The target was a chemotaxis phosphatase CheX-like domain-containing protein from Paenibacillus.

Target sequence: MNHEEQYFQAFMAKSAAYITGLGISGLRELEDDEEGLYLEDVTAFIQLSGVIQGGVILTVDHGLAGALAHKFMLEDITEEEAAQYGVEVVAEIANVISGNALTDRDEHDIFLGAPLVIVTKKAELRSKFSNFFVKRFQTNSGNFYCIYIPSQNKSELARILAI

Starting minibinder sequence: STRYRLEVKQRDPDGDEVILLIFPFESDEDEEEEVKDVLLAYVEFAEDLIAGAEIVRVYKVGPDGPRLVYDSEPDQFYDLN

Computed backbone of the complex, before any changes:
Amino acid sequence: MNHEEQYFQAFMAKSAAYITGLGISGLRELEDDEEGLYLEDVTAFIQLSGVIQGGVILTVDHGLAGALAHKFMLEDITEEEAAQYGVEVVAEIANVISGNALTDRDEHDIFLGAPLVIVTKKAELRSKFSNFFVKRFQTNSGNFYCIYIPSQNKSELARILAI
Amino acid sequence: STRYRLEVKQRDPDGDEVILLIFPFESDEDEEEEVKDVLLAYVEFAEDLIAGAEIVRVYKVGPDGPRLVYDSEPDQFYDLN
């Protein structure tokens, strides 16, 4: 199993574990299909660099983002506040999960960028990212997908994140 | 830092604009040409990521609300200050 596949397996496992550990119930894996891949409503993108390169993505529907905000915050919040905080909470959760997915055996030189968080309104990913990894999950609060877009050329994603 | 909002849109069959993506971001750049480079980097990111990205607009978010600073349809920057 190559480094890219190893990292993605850890990322999806840590995503499922973290989200259920927050108290989200009803987790199940959905079957993969070959149709176009759509981002949900709130998307966190984290650059990977080093021995693997690309972008790792946690994308979450509106209902689940709100539920995560309710679970993540230390104080009671309204539904309106949960919708607003959901964007930031998804970014924080993705940052934690992506860090947790790094192996601690002889691993190296995988570096994480700061999360970029996007409201994606069910936007479709461009088909030119033909070799991406995806795992879809359903919960009682909504769906989330784990996605990894490998990049063999840092300039593709570095251009995106070059600031 | 300066706050921006990037919107990706597509026209529906009636000609109305439909939002596909909203991307808030911040930048510490304050020189005009560096700001343009940063804004175009985010525009390129959004166009490369999302299928059907017909229109990209970037707004600067200030005390008086959002103000348009880039529009891809004419491919034009507006007053960045």
């Amino acid at each position: 199993m190559n480094h890219e596949e190893q990292y993605f397996q850890a990322f999806m496992a840590k995503s499922a574990a973290y989200i259920t550990g927050l108290g989200i119930s009803g987790l199940r894996e959905l079957e993969d299909d070959e149709e176009g891949l759509y981002l949900e409503d709130v998307t966190a993108f984290i650059q990977l660099s080093g021995v693997i390169q690309g972008g790792v993505i946690l994308t979450v529907d509106h209902g689940l983002a709100g539920a995560l905000a309710h679970k993540f915050m230390l104080e009671d919040i309204t539904e309106e506040e949960a919708a607003q905080y959901g964007v930031e909470v998804v970014a924080e959760i993705a940052n934690v999960i992506s860090g947790n997915a790094l192996t601690d055996r002889d691993e190296h030189d995988i570096f994480l960028g700061a999360p970029l968080v996007i409201v994606t309104k069910k936007a479709e990913l461009r088909s030119k990212f033909s070799n991406f990894f995806v795992k879809r999950f359903q919960t009682n609060s909504g769906n989330f997908y784990c996605i990894y877009i490998p990049s063999q050329n840092k300039s593709e994603l570095a251009r995106i994140l070059a600031i | 830092s300066t706050r921006y909002r990037l919107e990706v849109k597509q026209r529906d069959p009636d000609g109305d604009e439909v939002i596909l993506l909203i991307f808030p971001f911040e930048s510490d750049e304050d020189e005009e040409e560096e700001v343009k480079d940063v804004l175009l980097a985010y525009v390129e990111f959004a166009e490369d990521l999302i299928a059907g990205a017909e229109i990209v607009r970037v707004y600067k978010v200030g005390p008086d609300g959002p103000r348009l600073v880039y529009d891809s349809e004419p491919d034009q920057f507006y007053d960045l200050n």

All structures and binding outcomes here were computed predictions, not measurements.

## Candidate 1: L21A and F45L

L21, on the binder's second strand, rested against target I118, while F45, on its first helix, met the target's own F45 and I160. Replacing both brought a predicted gain in affinity, and this became the working design.

A21 only grazed the target, L45 kept the I160 contact, and binder Y42 reached target L116. Smaller side chains may have let the binder settle better, though neither replacement could be credited alone.

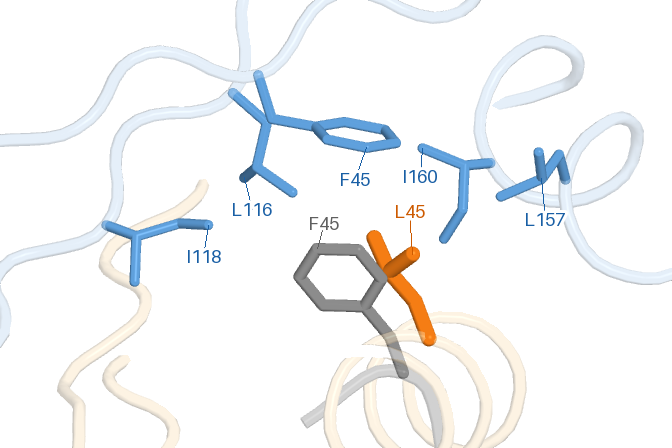
F45L near target F45, L116, I118, L157 and I160, with the old side chain gray, the new one orange and target residues blue. Dashes in these pictures mark polar contacts in a single prediction; the text follows the consensus of the predictions, so the two can differ.

## Candidate 2: L45M and L49E

Binder L45 touched target I160. Further along the helix, L49 lay against target F45 and L125 and shared a backbone hydrogen bond with R126. Predicted affinity after these replacements turned out far lower.

The variant could not be placed reliably. Putting a charge among greasy side chains is costly, which made E49 the likelier culprit.

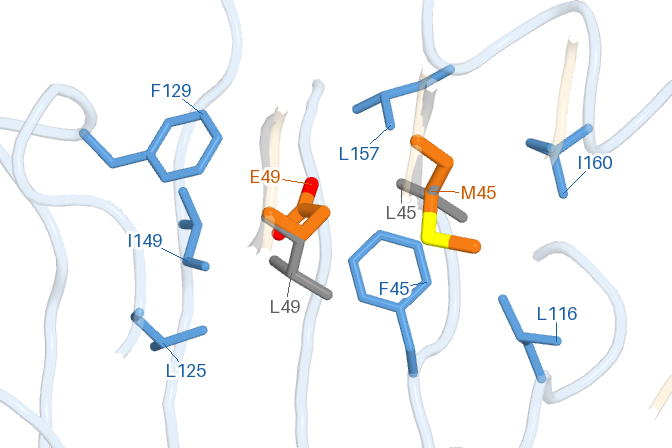
L49E and L45M overlaid on the earlier pose, near target F45, L125, F129 and I160.

## Candidate 3: A41G and L45A

These replacements trimmed two binder helix residues: A41, which brushed target R159 and I160, and L45, which leaned on I160. The resulting binder was predicted to engage less tightly than the working design.

A45 still reached I160 and binder I22 gained target V119, but binder V38 and Y42 lost I163 and L116, respectively. Alanine probably filled too little space, and glycine may have loosened the helix.

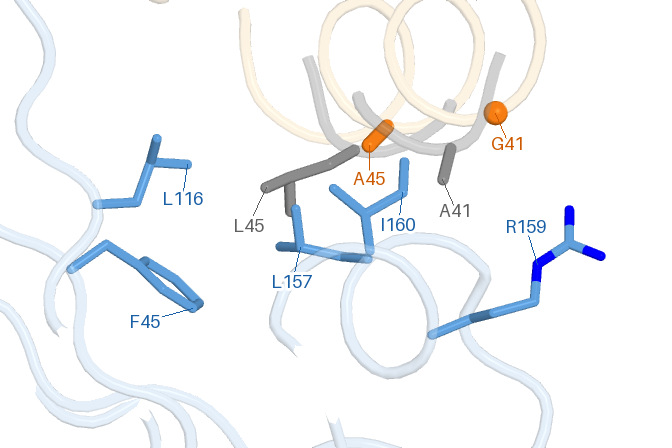
L45A and A41G with target F45, L116, L157, R159 and I160.

## Candidate 4: A21L and D37E

Binder A21 skimmed target I118, V119 and T120, and D37, on the helix, only just reached R159. Restoring the leucine and lengthening the acid was expected to make binding much weaker.

No dependable binding geometry emerged. Leucine might have crowded the target strand, but the starting design had accommodated it, so size alone was an incomplete explanation.

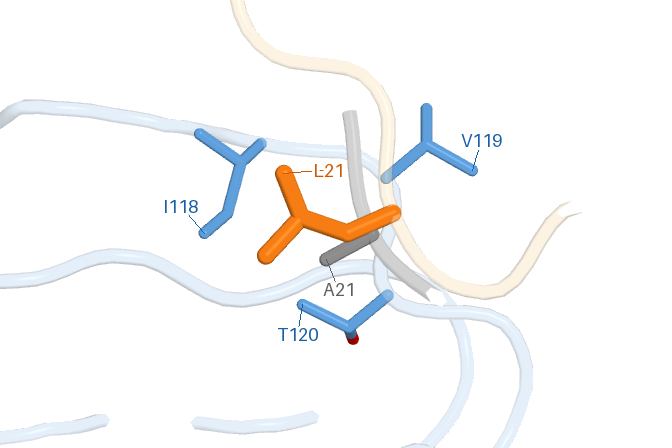
A21L beside target I118, V119 and T120.

## Candidate 5: E26Q and A51K

E26, on the binder's second strand, had no lasting target contact. A51, in the loop after the helix, touched target E124 and R126 and made a backbone hydrogen bond to E124. In predicted binding, this pair outperformed the working design and was carried forward.

K51 kept those contacts and added a salt bridge to E124, while Q26 stayed out of the interface. The new charge pair plausibly outweighed the loss of binder L20's backbone bond to target K121 and Y42's contact with I163.

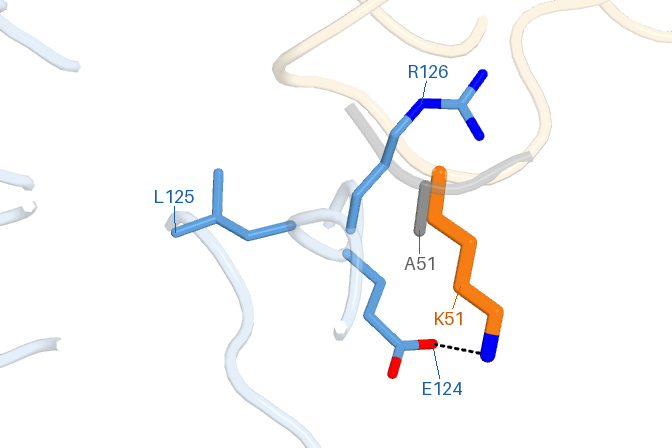
A51K with target E124, L125 and R126.

## Candidate 6: A21L and L49W

Binder A21 sat lightly against target residues 118 to 120, while L49 nestled against L125 and F129 and bonded to the R126 backbone. With both enlarged, the modelled hold on the target was far weaker.

The binder's position became uncertain. Tryptophan may have been too bulky for the leucine's site, but A21L had already featured in a large loss.

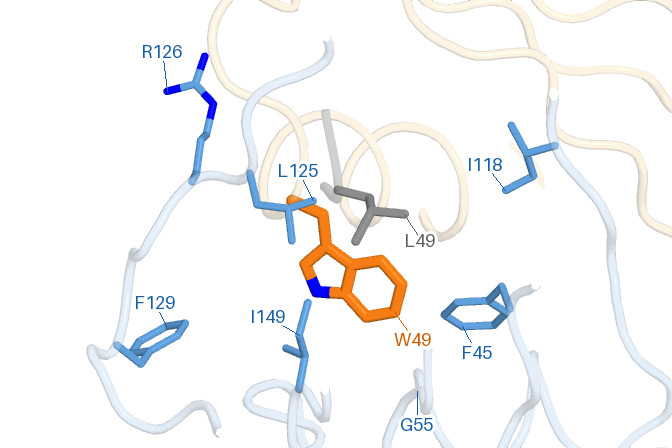
L49W among target F45, I118, L125, R126, F129 and I149.

## Candidate 7: L45Y and I50M

In the working design, binder L45 now touched target L157, and the loop residue I50 rested on A123. This variant showed a large predicted loss in affinity.

There was no trustworthy complex to inspect. Phenylalanine had fitted at 45 originally, so tyrosine's hydroxyl, or the loss of isoleucine's branched shape at 50, seemed a better explanation than the ring itself.

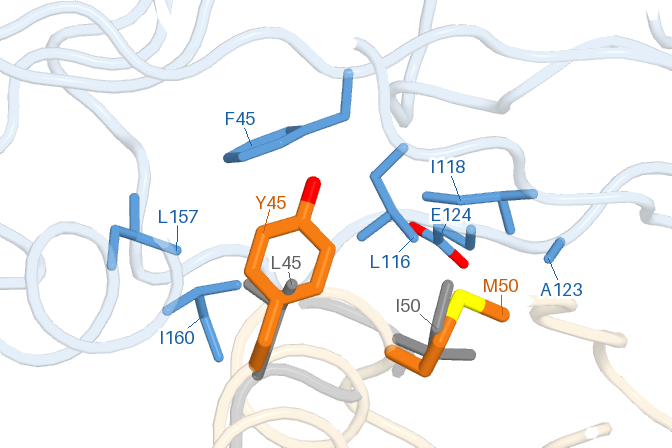
L45Y and I50M overlaid on the earlier pose, near target F45, A123, L157 and I160.

## Candidate 8: L20Y and K51Y

Binder L20, on the second strand, brushed target T120, K121 and A123, while K51 held the salt bridge to E124. With tyrosine at both positions, computed affinity came out lower.

Y20 gained a backbone bond to target K121 and contact with A123. Y51 kept the backbone bond and packing but could not form the salt bridge, a likely cost. Binder L45 also lost target L157, and E44 approached the similarly charged E156.

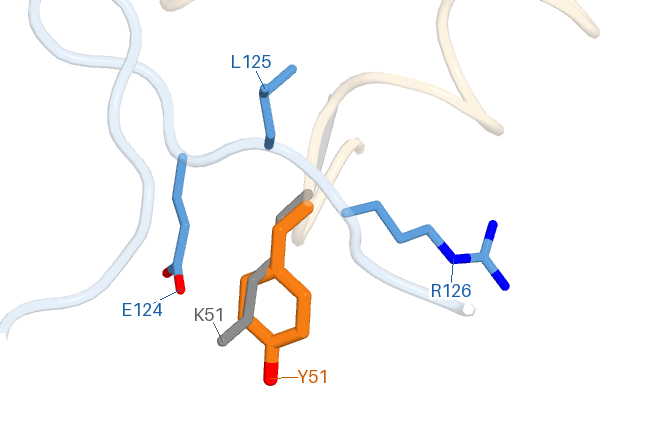
K51Y with target E124, L125 and R126.

## Candidate 9: F25M and L49Y

F25, on the binder's second strand, made glancing contact with target L116, and L49 sat against L125 and F129. The binder bearing both replacements was predicted to engage far less tightly than the working design.

Its placement was unresolved. Glutamate, tryptophan and tyrosine at 49 had now all accompanied large losses, suggesting a site suited to a medium aliphatic side chain, although none was tested alone.

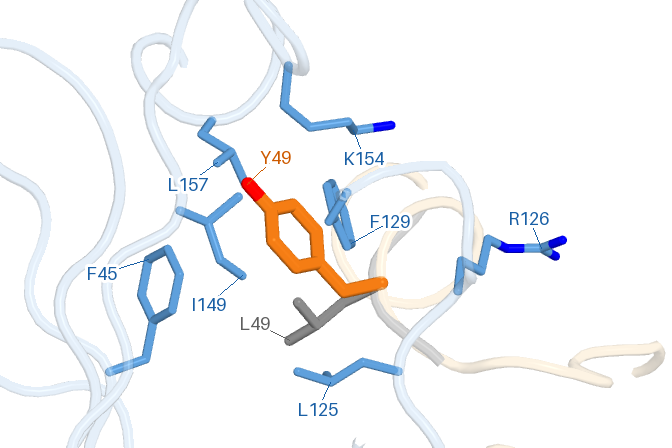
L49Y overlaid on the earlier pose, near target F45, L125, F129, I149 and L157.

## Candidate 10: E44F and I50V

Binder E44, on the helix, had no consistent target partner, while I50 touched A123. These replacements were expected to weaken binding sharply.

No convincing binding mode appeared. Valine may have been too short at 50, or phenylalanine awkward at 44, but the earlier contacts did not explain so large a drop.

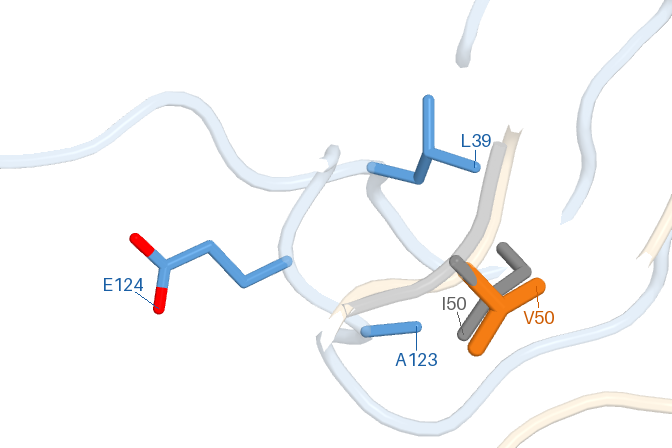
I50V overlaid on the earlier pose, near target L39, A123 and E124.

## Candidate 11: A21L and I22L

Binder A21 lay lightly along the target strand, where its neighbor I22 made a backbone hydrogen bond to V119. With leucine at both positions, predicted binding fell far short of the working design.

Again the complex was poorly defined. Leucine favors strands less than isoleucine does, so the pairing may have suffered, though the recurring A21L was also suspect.

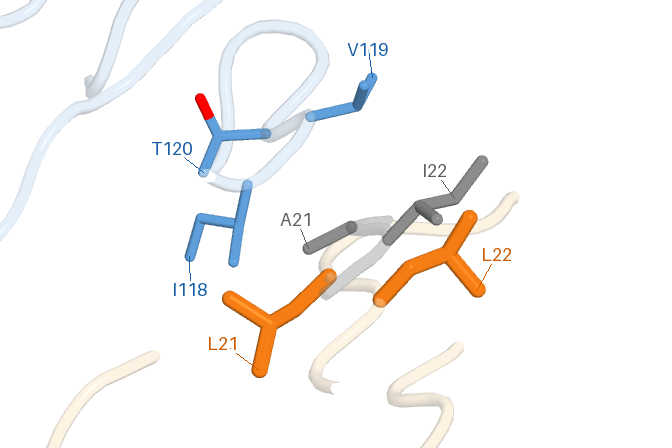
I22L and A21L beside target I118, V119 and T120.

## Candidate 12: A41V and K51Q

Binder A41 grazed target I160, and K51 paired with E124 through both backbone and charge. In this variant, the predicted grip was much weaker.

The binder could not be positioned with confidence. Glutamine gave up the charge, but alanine and tyrosine at 51 had both allowed a defined complex. That suggested an added cost from valine, which is bulkier than alanine and less comfortable in a helix.

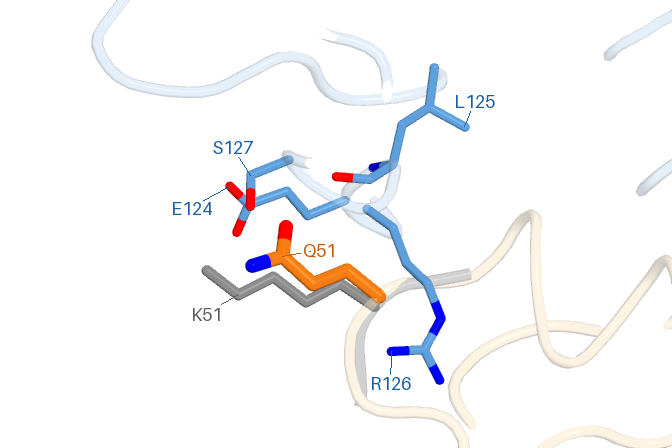
K51Q overlaid on the earlier pose, near target E124, L125, R126 and S127.

## Candidate 13: V38E and Y42W

On the binder helix, V38 had no persistent target contact at this stage, while Y42 lay against L116 and I160. Replacing them produced a steep predicted loss in affinity.

E38 found no partner, and W42 touched target I163 instead. Binder L20 regained its backbone bond to K121, but P24 lost target V117 and L45 lost L157. The larger ring may have disturbed the helix's seating.

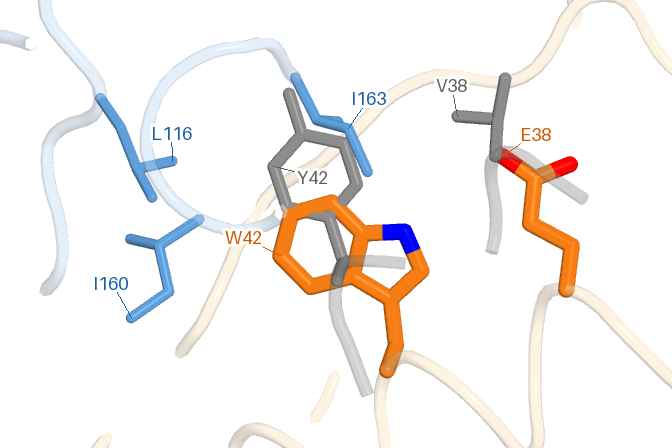
Y42W and V38E with target L116, I160 and I163.

## Candidate 14: P24L and E44I

P24, on the binder's second strand, rested against target V117, and E44 had no steady partner. Predicted affinity after these replacements was far higher, making this the working design.

L24 kept the V117 contact and added a backbone hydrogen bond to it, something proline, lacking an amide hydrogen, cannot donate. Binder F25 settled against target L116 and L20 bonded to T120, although L45 lost L157. I44 only skimmed E156 and R159, so better strand pairing seemed the main benefit.

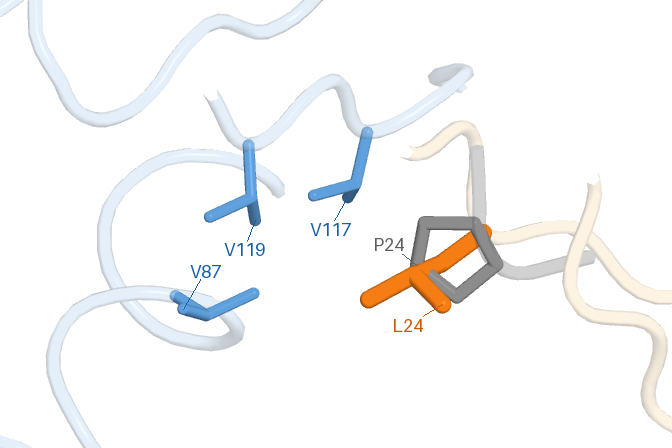
P24L with target V87, V117 and V119.

## Candidate 15: L24A and E29D

Binder L24 met target V117 through both backbone and side chain, while E29, in a loop, had no regular target contact. The binder with both shortened was predicted to engage much less tightly than the working design.

A24 kept the hydrogen bond but lost the side-chain contact, and D29 stayed clear of the target. This suggested that leucine's hydrophobic bulk mattered alongside its backbone.

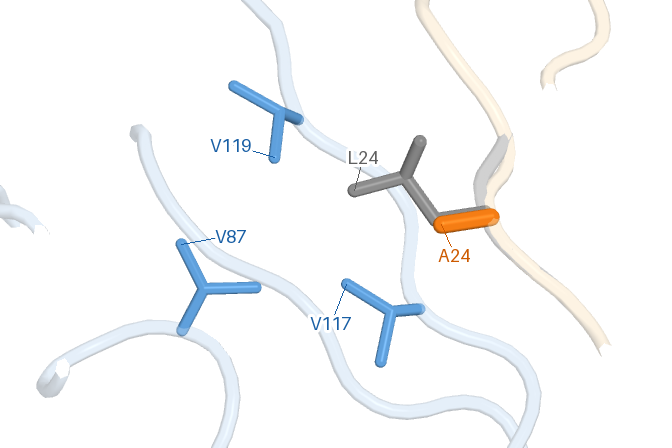
L24A with target V87, V117 and V119.

## Candidate 16: A21L and D48R

Binder A21 still grazed the target strand. D48, on the helix, formed a salt bridge with target K128 but also lay near the acidic E156. Adding these replacements was expected to make binding far weaker.

No reliable arrangement was found. Arginine might have suited E156, but it would have faced positive K128. With A21L present again, the charge reversal could not take all the blame.

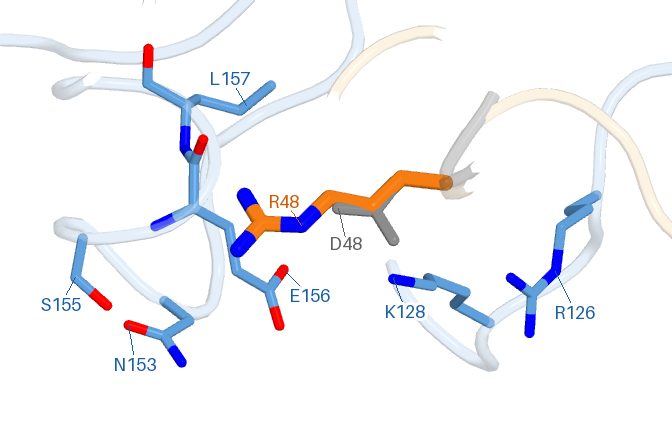
D48R overlaid on the earlier pose, near target R126, K128 and E156.

## Candidate 17: D37E and I44E

Binder D37 had no stable target contact, and I44 brushed E156 and R159. In predicted binding, this variant roughly matched the working design, which was retained.

E37 remained unengaged, while E44 touched target E156 despite their like charges. This tolerance pointed to P24L as the main source of candidate 14's gain, and made A21L the stronger suspect in candidate 4.

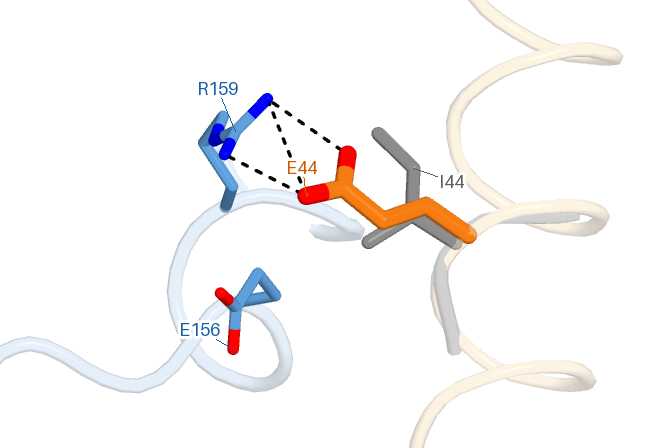
I44E with target E156 and R159.

## What the predictions favor

The best design was candidate 14, carrying L21A, P24L, E26Q, E44I, F45L and A51K. Its interface was modelled with confidence, and its predicted binding far exceeded the starting design's.

Final sequence: STRYRLEVKQRDPDGDEVILAIFLFQSDEDEEEEVKDVLLAYVILAEDLIKGAEIVRVYKVGPDGPRLVYDSEPDQFYDLN

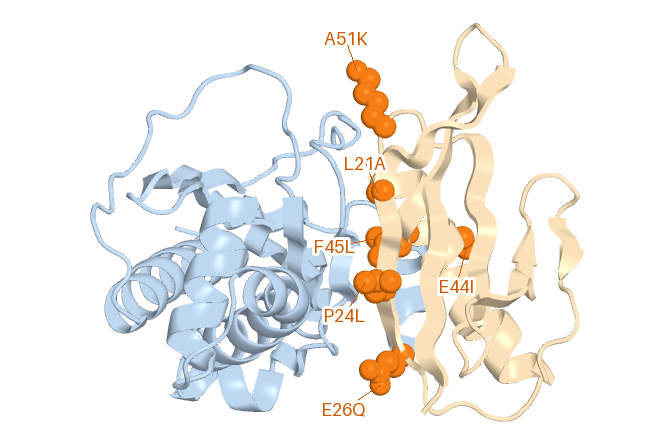
The whole final complex, with the target pale blue, the binder pale orange and side chains that differ from the start as orange spheres.

The predictions favored a binder strand paired with the target's, with backbone bonds from I22 to target V119 and from L24 to V117. Position 24 did better with leucine than with proline or alanine, while binder F23 and F25 supplied aromatic cover around target L116 and I118. Alanine appeared preferable at 21, since every return to leucine accompanied a large loss.

On the binder helix, the favored side chains were leucine at 45, against target F45 and I160, and leucine at 49, against L125. Small A41, aromatic Y42 and aliphatic V38 met target I160, L116 and I163, respectively. Around the helix end, the models favored an acid at 48 for target K128, isoleucine at 50 for A123 and lysine at 51 for E124, supported by backbone bonds to E124 and R126.

The replacements to avoid, all judged in pairs, included a charge or large ring at binder 49, tryptophan at 42, glycine or valine at 41, and loss of the charges at 48 and 51. Positions 37 and 44 appeared more forgiving, although phenylalanine at 44 accompanied a large predicted loss.